User: A lysine projects from a helix of my target, next to a largely hydrophobic strand. The target is an OmpH family outer membrane protein from Bacteroidota, and I have an 82-residue minibinder to edit.

Target: MKSLLKSLVIIGTLTFSTTAFAQKTAYVELDSLLSVMPEMVEAKKVSADYYKQLEATLTTMQKELNDKLAEYQANETKYTELIKTTKQKELQDLNQRIQDFQVQAQTEFQKKNDDLTRPINAKAKKAIEKVAKAKGYKLVVDSSTGVLLYMDPADDIFSAVKAELGIK

Starting binder: SEFLRRAREFIRRYKKELEELDARAYVEEIDGIETLVLEFKDGSKAYLYKENGIYFFPTEGLKRPKSLAVLYLIYKFFIEEE

Computed backbone of the complex, before any changes:
């Protein structure tokens, strides 16, 4: 019974607290802001082209492996033991290079995306900070997740941040 | 740093409330910025960092009941109590 009362008080406190922190808190849909930045549109194109290059290289390596495996299977009975051992090692080495490339490509693609987006995120953050300071906010919350059901429209700084960035 | 000190105190003071929210709290440097991280059982996260006098509170996949509770604790400790 006491734990039920404590639970009800906690829920009631949280409900009142959502209205209580409307002061000094600004909200912005960060994903929406980033998506309308021209730099982000360009970064996505560069990233997609980079991904296509990595994918094309992997496809070429996989085709080479498949072609060499088919040649091995078609000629296995004609090989001496030395040639067979050499061919088997070649197939193993190529397969290892494909696996190594897949790991490296994933890492390099992530690094490429991070390098492309880091300055864009920094630009957006600076614009948000400038607008927040000018309006007297101390905290900026990302509203992209629907977390702010009770957001006061006056505390939504999206349009002001777009204007600061020069975006219509 | 002052943010790191306050973040550690937040974790200590609200350990019970964070456990009731199924949250692990720790400090991590992300892109050179000391960041308070709140990681939940479902893999969702909330972040808090301060830059140029402004706190920023981004989230990843965090659902409404938990994000409101976390935001209340953040606001109470970092904004109201300074």

How do they fit together?

Advisor: The lysine is target K125, and it meets binder Y49 and E51. Binder strand 4 pairs with the target backbone at K138 and V140, while binder helix 2 lies against target residues including L14, F21, V141 and L148. All structures and binding changes here are computed, reflecting how a model rates each variant's interface, and none is measured.

User: Would L68F help or hurt the interaction?

Advisor: Neither, by the prediction. Leucine at this spot on binder helix 2 only grazes target V147, and phenylalanine does the same, so the larger ring finds no extra surface. The starting design stays.

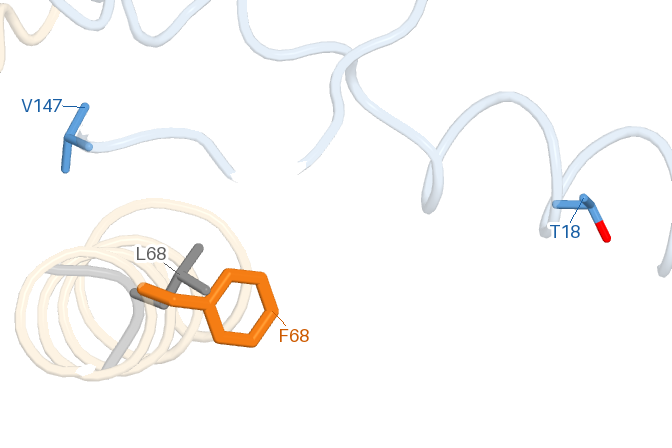
L68F near target T18 and V147, with the old side chain gray, the new one orange and target residues blue. Dashes in these pictures mark polar contacts in a single prediction; only those that persist from model to model count as bonds in the text.

User: Should Y55L raise or lower predicted binding?

Advisor: Lower it sharply, most likely. Binder Y55, on strand 4, makes backbone hydrogen bonds with target K138 and V140 and rests against L139. With leucine, the model cannot place the binder reliably. Leucine has the same backbone groups, so the loss may lie in how its side chain fits.

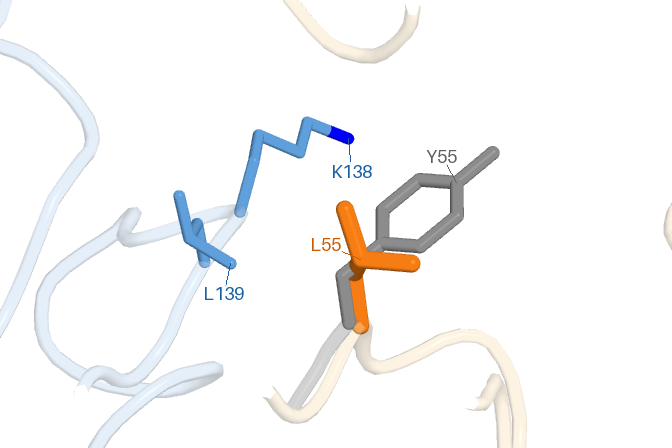
Y55L laid onto the earlier pose, with target K138 and L139.

User: Suppose I claim that L48Y/A69G is predicted to bind better. Do you agree?

Advisor: No, it is predicted to bind far worse, with no dependable placement. Binder L48 on strand 3 and A69 on helix 2 only brush target L139 and L14, respectively, which explains little. A bulky tyrosine or a helix-loosening glycine could disturb the binder's own fold.

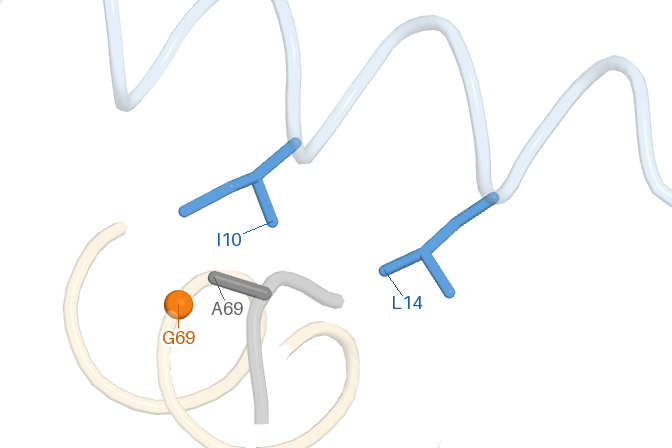
A69G beside target I10 and L14.

User: Is Y49M/E51D/Y55R worth synthesizing, if I am after a predicted gain in binding?

Advisor: No, it is expected to bind much worse, and no convincing complex emerges. On binder strand 3, Y49 leans on target K125 and E51 forms a salt bridge with it. This variant replaces the ring, shortens the acid and puts a positive charge beside target K138 and L139. Any of these could contribute.

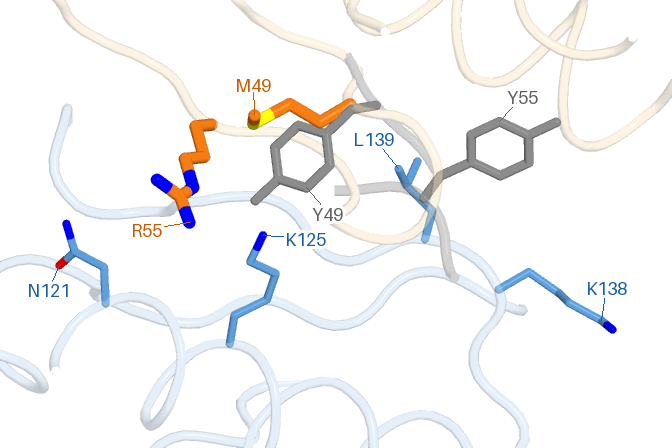
Y55R and Y49M laid onto the earlier pose, with target N121, K125, K138 and L139.

User: Is F56Y expected to keep, gain or lose binding?

Advisor: It is predicted to gain, and becomes the best design so far. On binder strand 4, phenylalanine contacts target I128 and V140, whereas tyrosine contacts K125 and V140. A ring with a polar tip plausibly suits this border between hydrophobic and charged surface. Elsewhere, binder Y49 gains a hydrogen bond to target K125, binder Y75 gains one to the backbone of target F21, and binder E51 no longer sits close to the like charge of target E129.

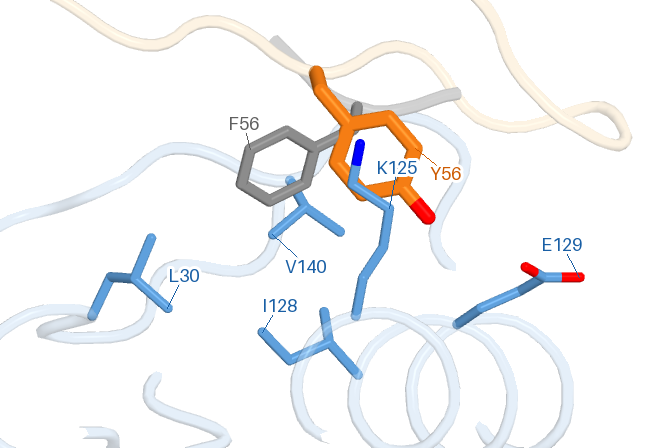
F56Y among target L30, K125, I128, E129 and V140.

User: With Y56 in place, does Y72P help or hurt?

Advisor: It hurts badly in the prediction, leaving the binder's position uncertain. Binder Y72 lies against target L14 from helix 2. Proline removes the ring and cannot donate the backbone hydrogen bond that a helix uses, so both contact and structure may suffer.

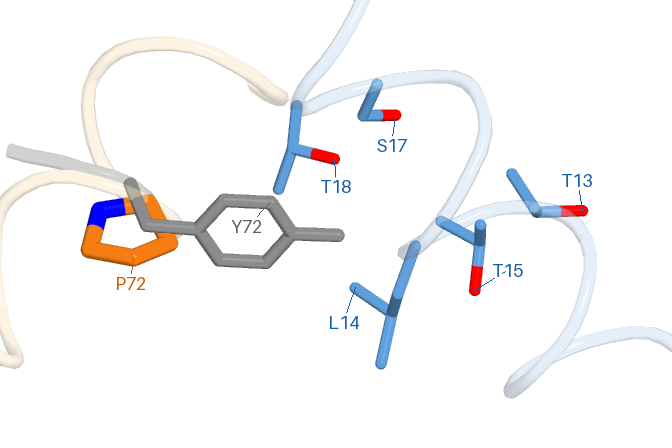
Y72P laid onto the earlier pose, with target L14 and neighbouring T13, T15, S17 and T18.

User: Which way would I54F/L71W/E80I move computed binding?

Advisor: Far down, most likely, with no trustworthy complex. Binder I54 on strand 4 rests against target E129 and K133, L71 on helix 2 meets target V141, and E80 has no lasting partner. Two larger rings could crowd the interface, though the edits cannot be separated.

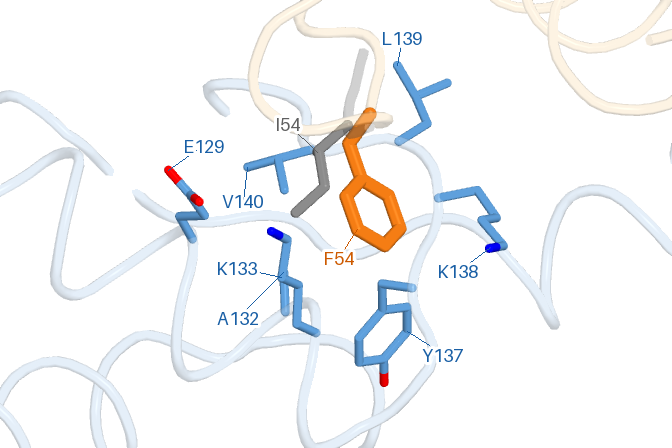
I54F laid onto the earlier pose, with target E129, A132, K133 and Y137 to V140.

User: Agree or disagree: E51P/T59V beats the best design so far.

Advisor: Disagree; predicted binding is much worse, and the model settles on no arrangement. Proline removes binder E51's salt bridge to target K125 and may distort strand 3. Binder T59, on strand 4, only skims target T145, and valine takes away its hydroxyl. Either could matter.

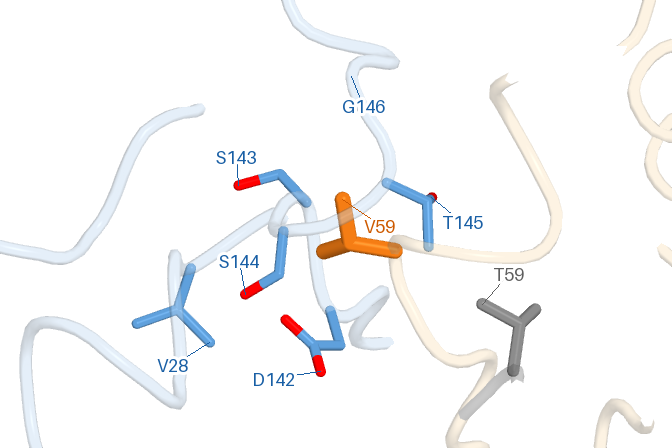
T59V laid onto the earlier pose, with target V28 and D142 to G146.

User: Would S67E be worth making?

Advisor: No, it is predicted to bind worse. Serine on binder helix 2 lightly touches target V147, while glutamate lightly touches V141 and D142, bringing two acids together. Binder Y75 also loses its bond to target F21, and binder I79 its contact with target L139. Repulsion or extra bulk may be nudging the helix.

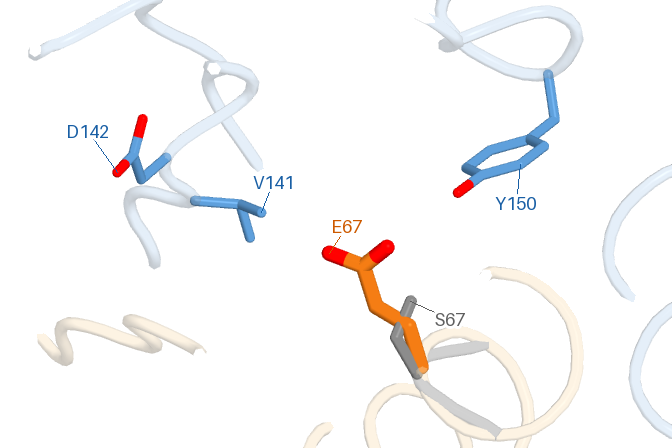
S67E near target V141, D142 and Y150, with the old binder laid onto the new pose.

User: Is L48D/E51M/S67K expected to keep, gain or lose binding?

Advisor: It is predicted to lose a great deal, and cannot be positioned with confidence. In the binder, methionine gives up the salt bridge to target K125, aspartate replaces a leucine grazing target L139, and lysine replaces the small serine near target V147. With three charge changes at once, the cause is unclear.

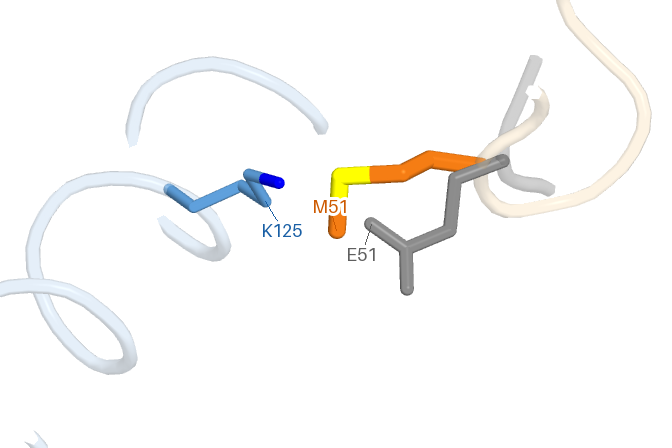
E51M laid onto the earlier pose, with target K125.

User: Would Y72R be a help or a hindrance?

Advisor: A severe hindrance, according to the model, which finds no reliable fit. Arginine is comfortable in helices, yet fares as proline does. That suggests the tyrosine itself matters, either against target L14 or within the binder.

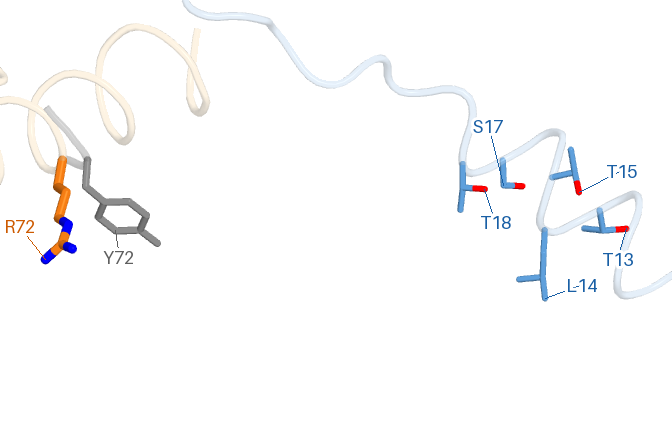
Y72R beside target L14, with T13, T15, S17 and T18.

User: Is D22G/L68E/I74V expected to raise or lower binding?

Advisor: Raise it, most likely, making this the best design so far. Where binder L68 only grazes target V147, E68 lies along L148 and hydrogen bonds to the backbone of L149. Glutamate offers an acceptor that leucine and phenylalanine lack. Binder positions 22, in a loop, and 74, on helix 2, have no steady target contact before or after. E68 is the visible explanation, but indirect help from the others remains possible.

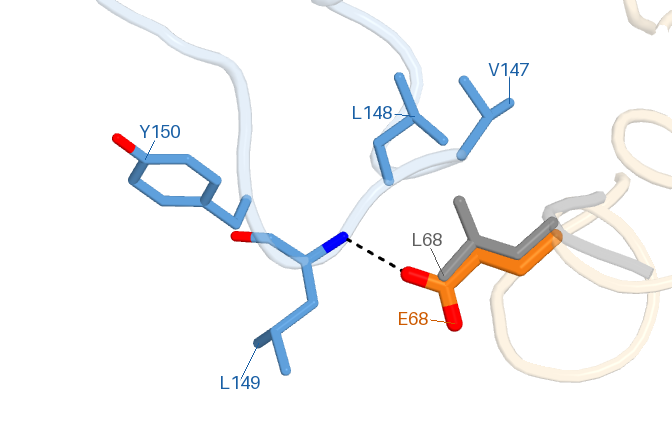
L68E with target V147, L148, L149 and Y150.

User: Building on that, I claim P58S/Y75E improves modelled binding. Agreed?

Advisor: Agreed, it is predicted to, and it becomes the best design so far. On binder helix 2, Y75's hydrogen bond to the backbone of target F21 gives way to one from E75 to target T25. On strand 4, P58 has no steady contact, while S58 brushes target D142. The binder shifts, and its T59 leaves target V147, but its F57 gains contact with V141 and a backbone bond with D142. Removing proline may let the strand pairing extend, though neither edit is tested alone.

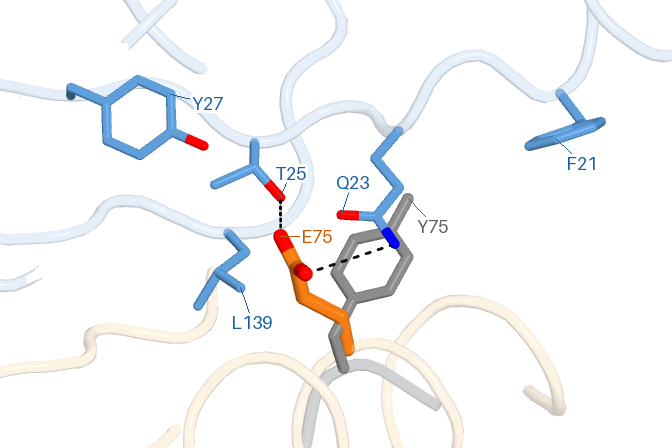
Y75E with target F21, Q23, T25, Y27 and L139.

User: If I want a design predicted to bind more tightly, should I make Y55E/R64N?

Advisor: No, it is expected to bind worse. Binder E55 keeps the backbone bonds to target K138 and V140 and the contact with L139, so the pairing does not strictly need a ring. In the binder loop, R64 lies across target V147, L148 and L149, which the shorter asparagine hardly reaches. Binder I54 picks up target V140, but reduced coverage at either edited position may outweigh that.

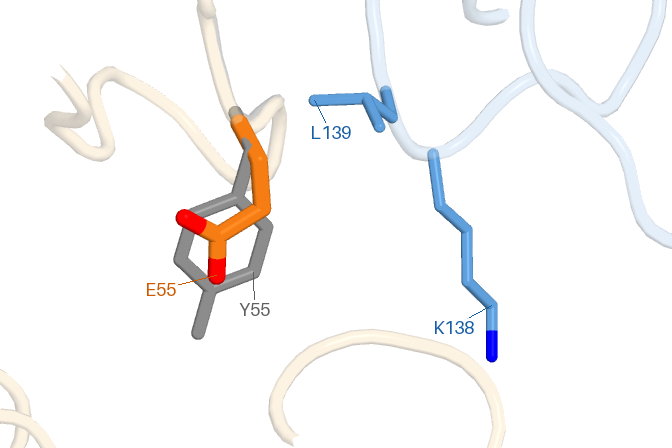
Y55E beside target K138 and L139.

User: What is the forecast for E51Q/I79M: keep, gain or lose?

Advisor: It is expected to keep its binding, and the best design so far stays. Binder Q51 replaces the salt bridge to target K125 with a hydrogen bond, so a neutral partner seems adequate. On binder helix 2, methionine covers target K138 and L139 just as isoleucine does.

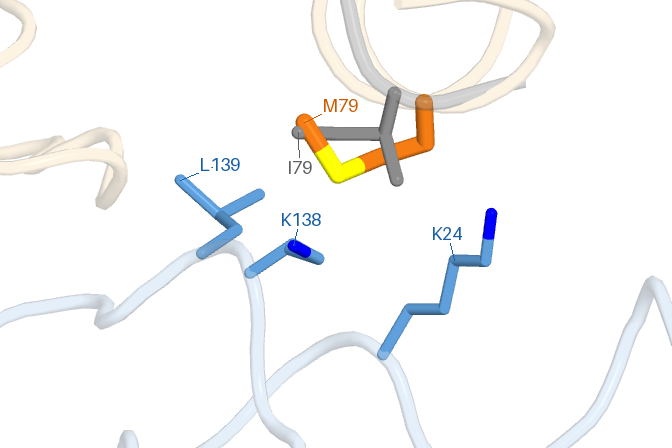
I79M near target K24, K138 and L139.

User: Does R64E help or hurt?

Advisor: Neither, in the model, so it is not carried forward. The binder shifts, and glutamate retains target L149 while giving up arginine's contacts with V147 and L148. Positive charge seems unnecessary here. This also hints that Y55E contributes to the Y55E/R64N loss, although asparagine could behave differently from glutamate.

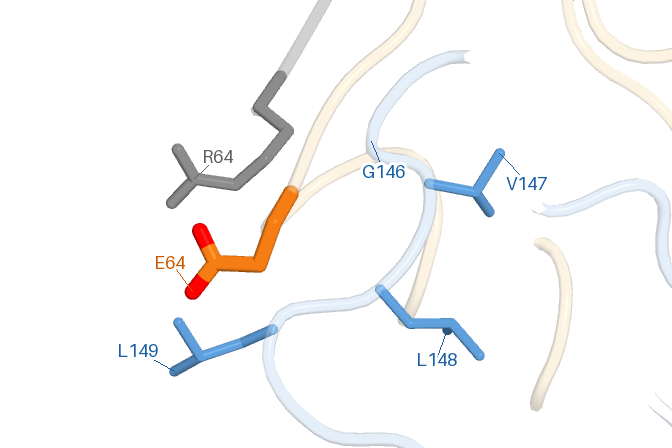
R64E beside target G146, V147, L148 and L149.

User: Would N52Y/E80S send predicted binding up or down?

Advisor: Down, most likely. In its binder loop, N52 hydrogen bonds to target E129 and, through a backbone bond, to K133. Tyrosine makes neither bond, lying against K125, K126 and E129 instead. Binder position 80 grazes target Q23 either way. In the shifted complex, binder I54, Y56 and T59 gain contacts with target V140, I128 and T145, respectively, but binder R64 and S67 lose V147. The missing hydrogen bonds are a plausible cause.

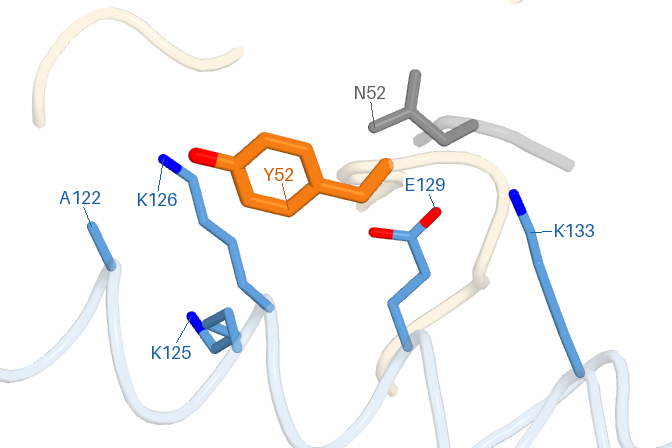
N52Y with target A122, K125, K126, E129 and K133.

User: My claim is that I79K is an improvement. Do you agree?

Advisor: I disagree; predicted binding is about equal. Binder I79 rests on target K138 and L139, whereas lysine lies against Q23 and hydrogen bonds to its backbone and to T25. Binder F57 also gains target V147. The new contacts apparently just offset the old, so isoleucine stays.

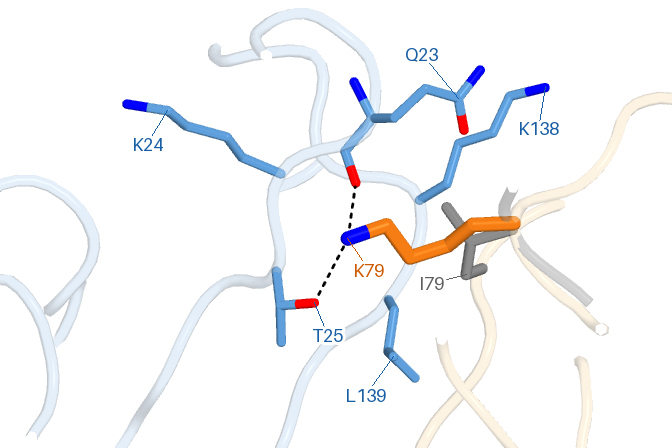
I79K with target Q23, K24, T25, K138 and L139.

User: Which design comes out best overall?

Advisor: The one carrying D22G/F56Y/P58S/L68E/I74V/Y75E. It is predicted to bind far better than the start, with a confidently modelled interface.

Final binder: SEFLRRAREFIRRYKKELEELGARAYVEEIDGIETLVLEFKDGSKAYLYKENGIYYFSTEGLKRPKSEAVLYLVEKFFIEEE

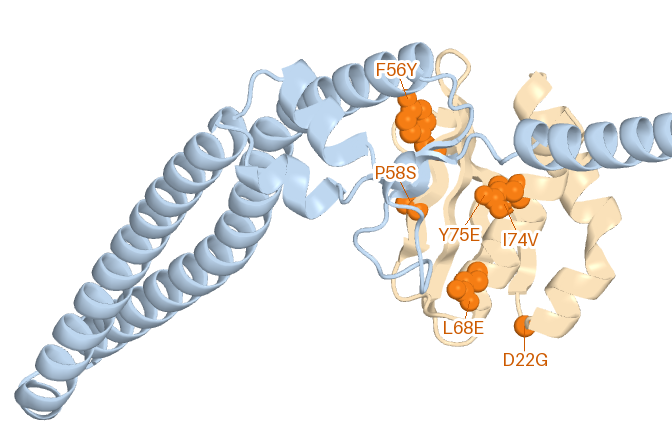
The final complex, with the target pale blue, the binder pale orange and side chains that differ from the start as orange spheres.

User: What does this target want from a binder?

Advisor: The predictions favor a binder strand whose positions 55 and 57 pair with the target backbone at K138, V140 and D142, with aromatic side chains at 55 to 57 and no proline at 58. Along the target helix, they favor tyrosines at binder 49 and 56 around K125, glutamate or glutamine at 51 to bond with it, and asparagine at 52 for E129 and K133.

On binder helix 2, they favor a small serine at 67, leucine at 71 against target V141 and L148, and tyrosine at 72. Glutamates at 68 and 75 reach the target's L149 backbone and T25, though each arrives alongside other edits. Binder positions 64 and 79 tolerate some variety.

The clearest things to avoid in the binder are leucine at 55, proline or arginine at 72, and glutamate at 67. Large rings at 52, 54 and 71, and side chains at 51 that cannot bond to target K125, also look unfavorable, but that evidence comes only from combined edits.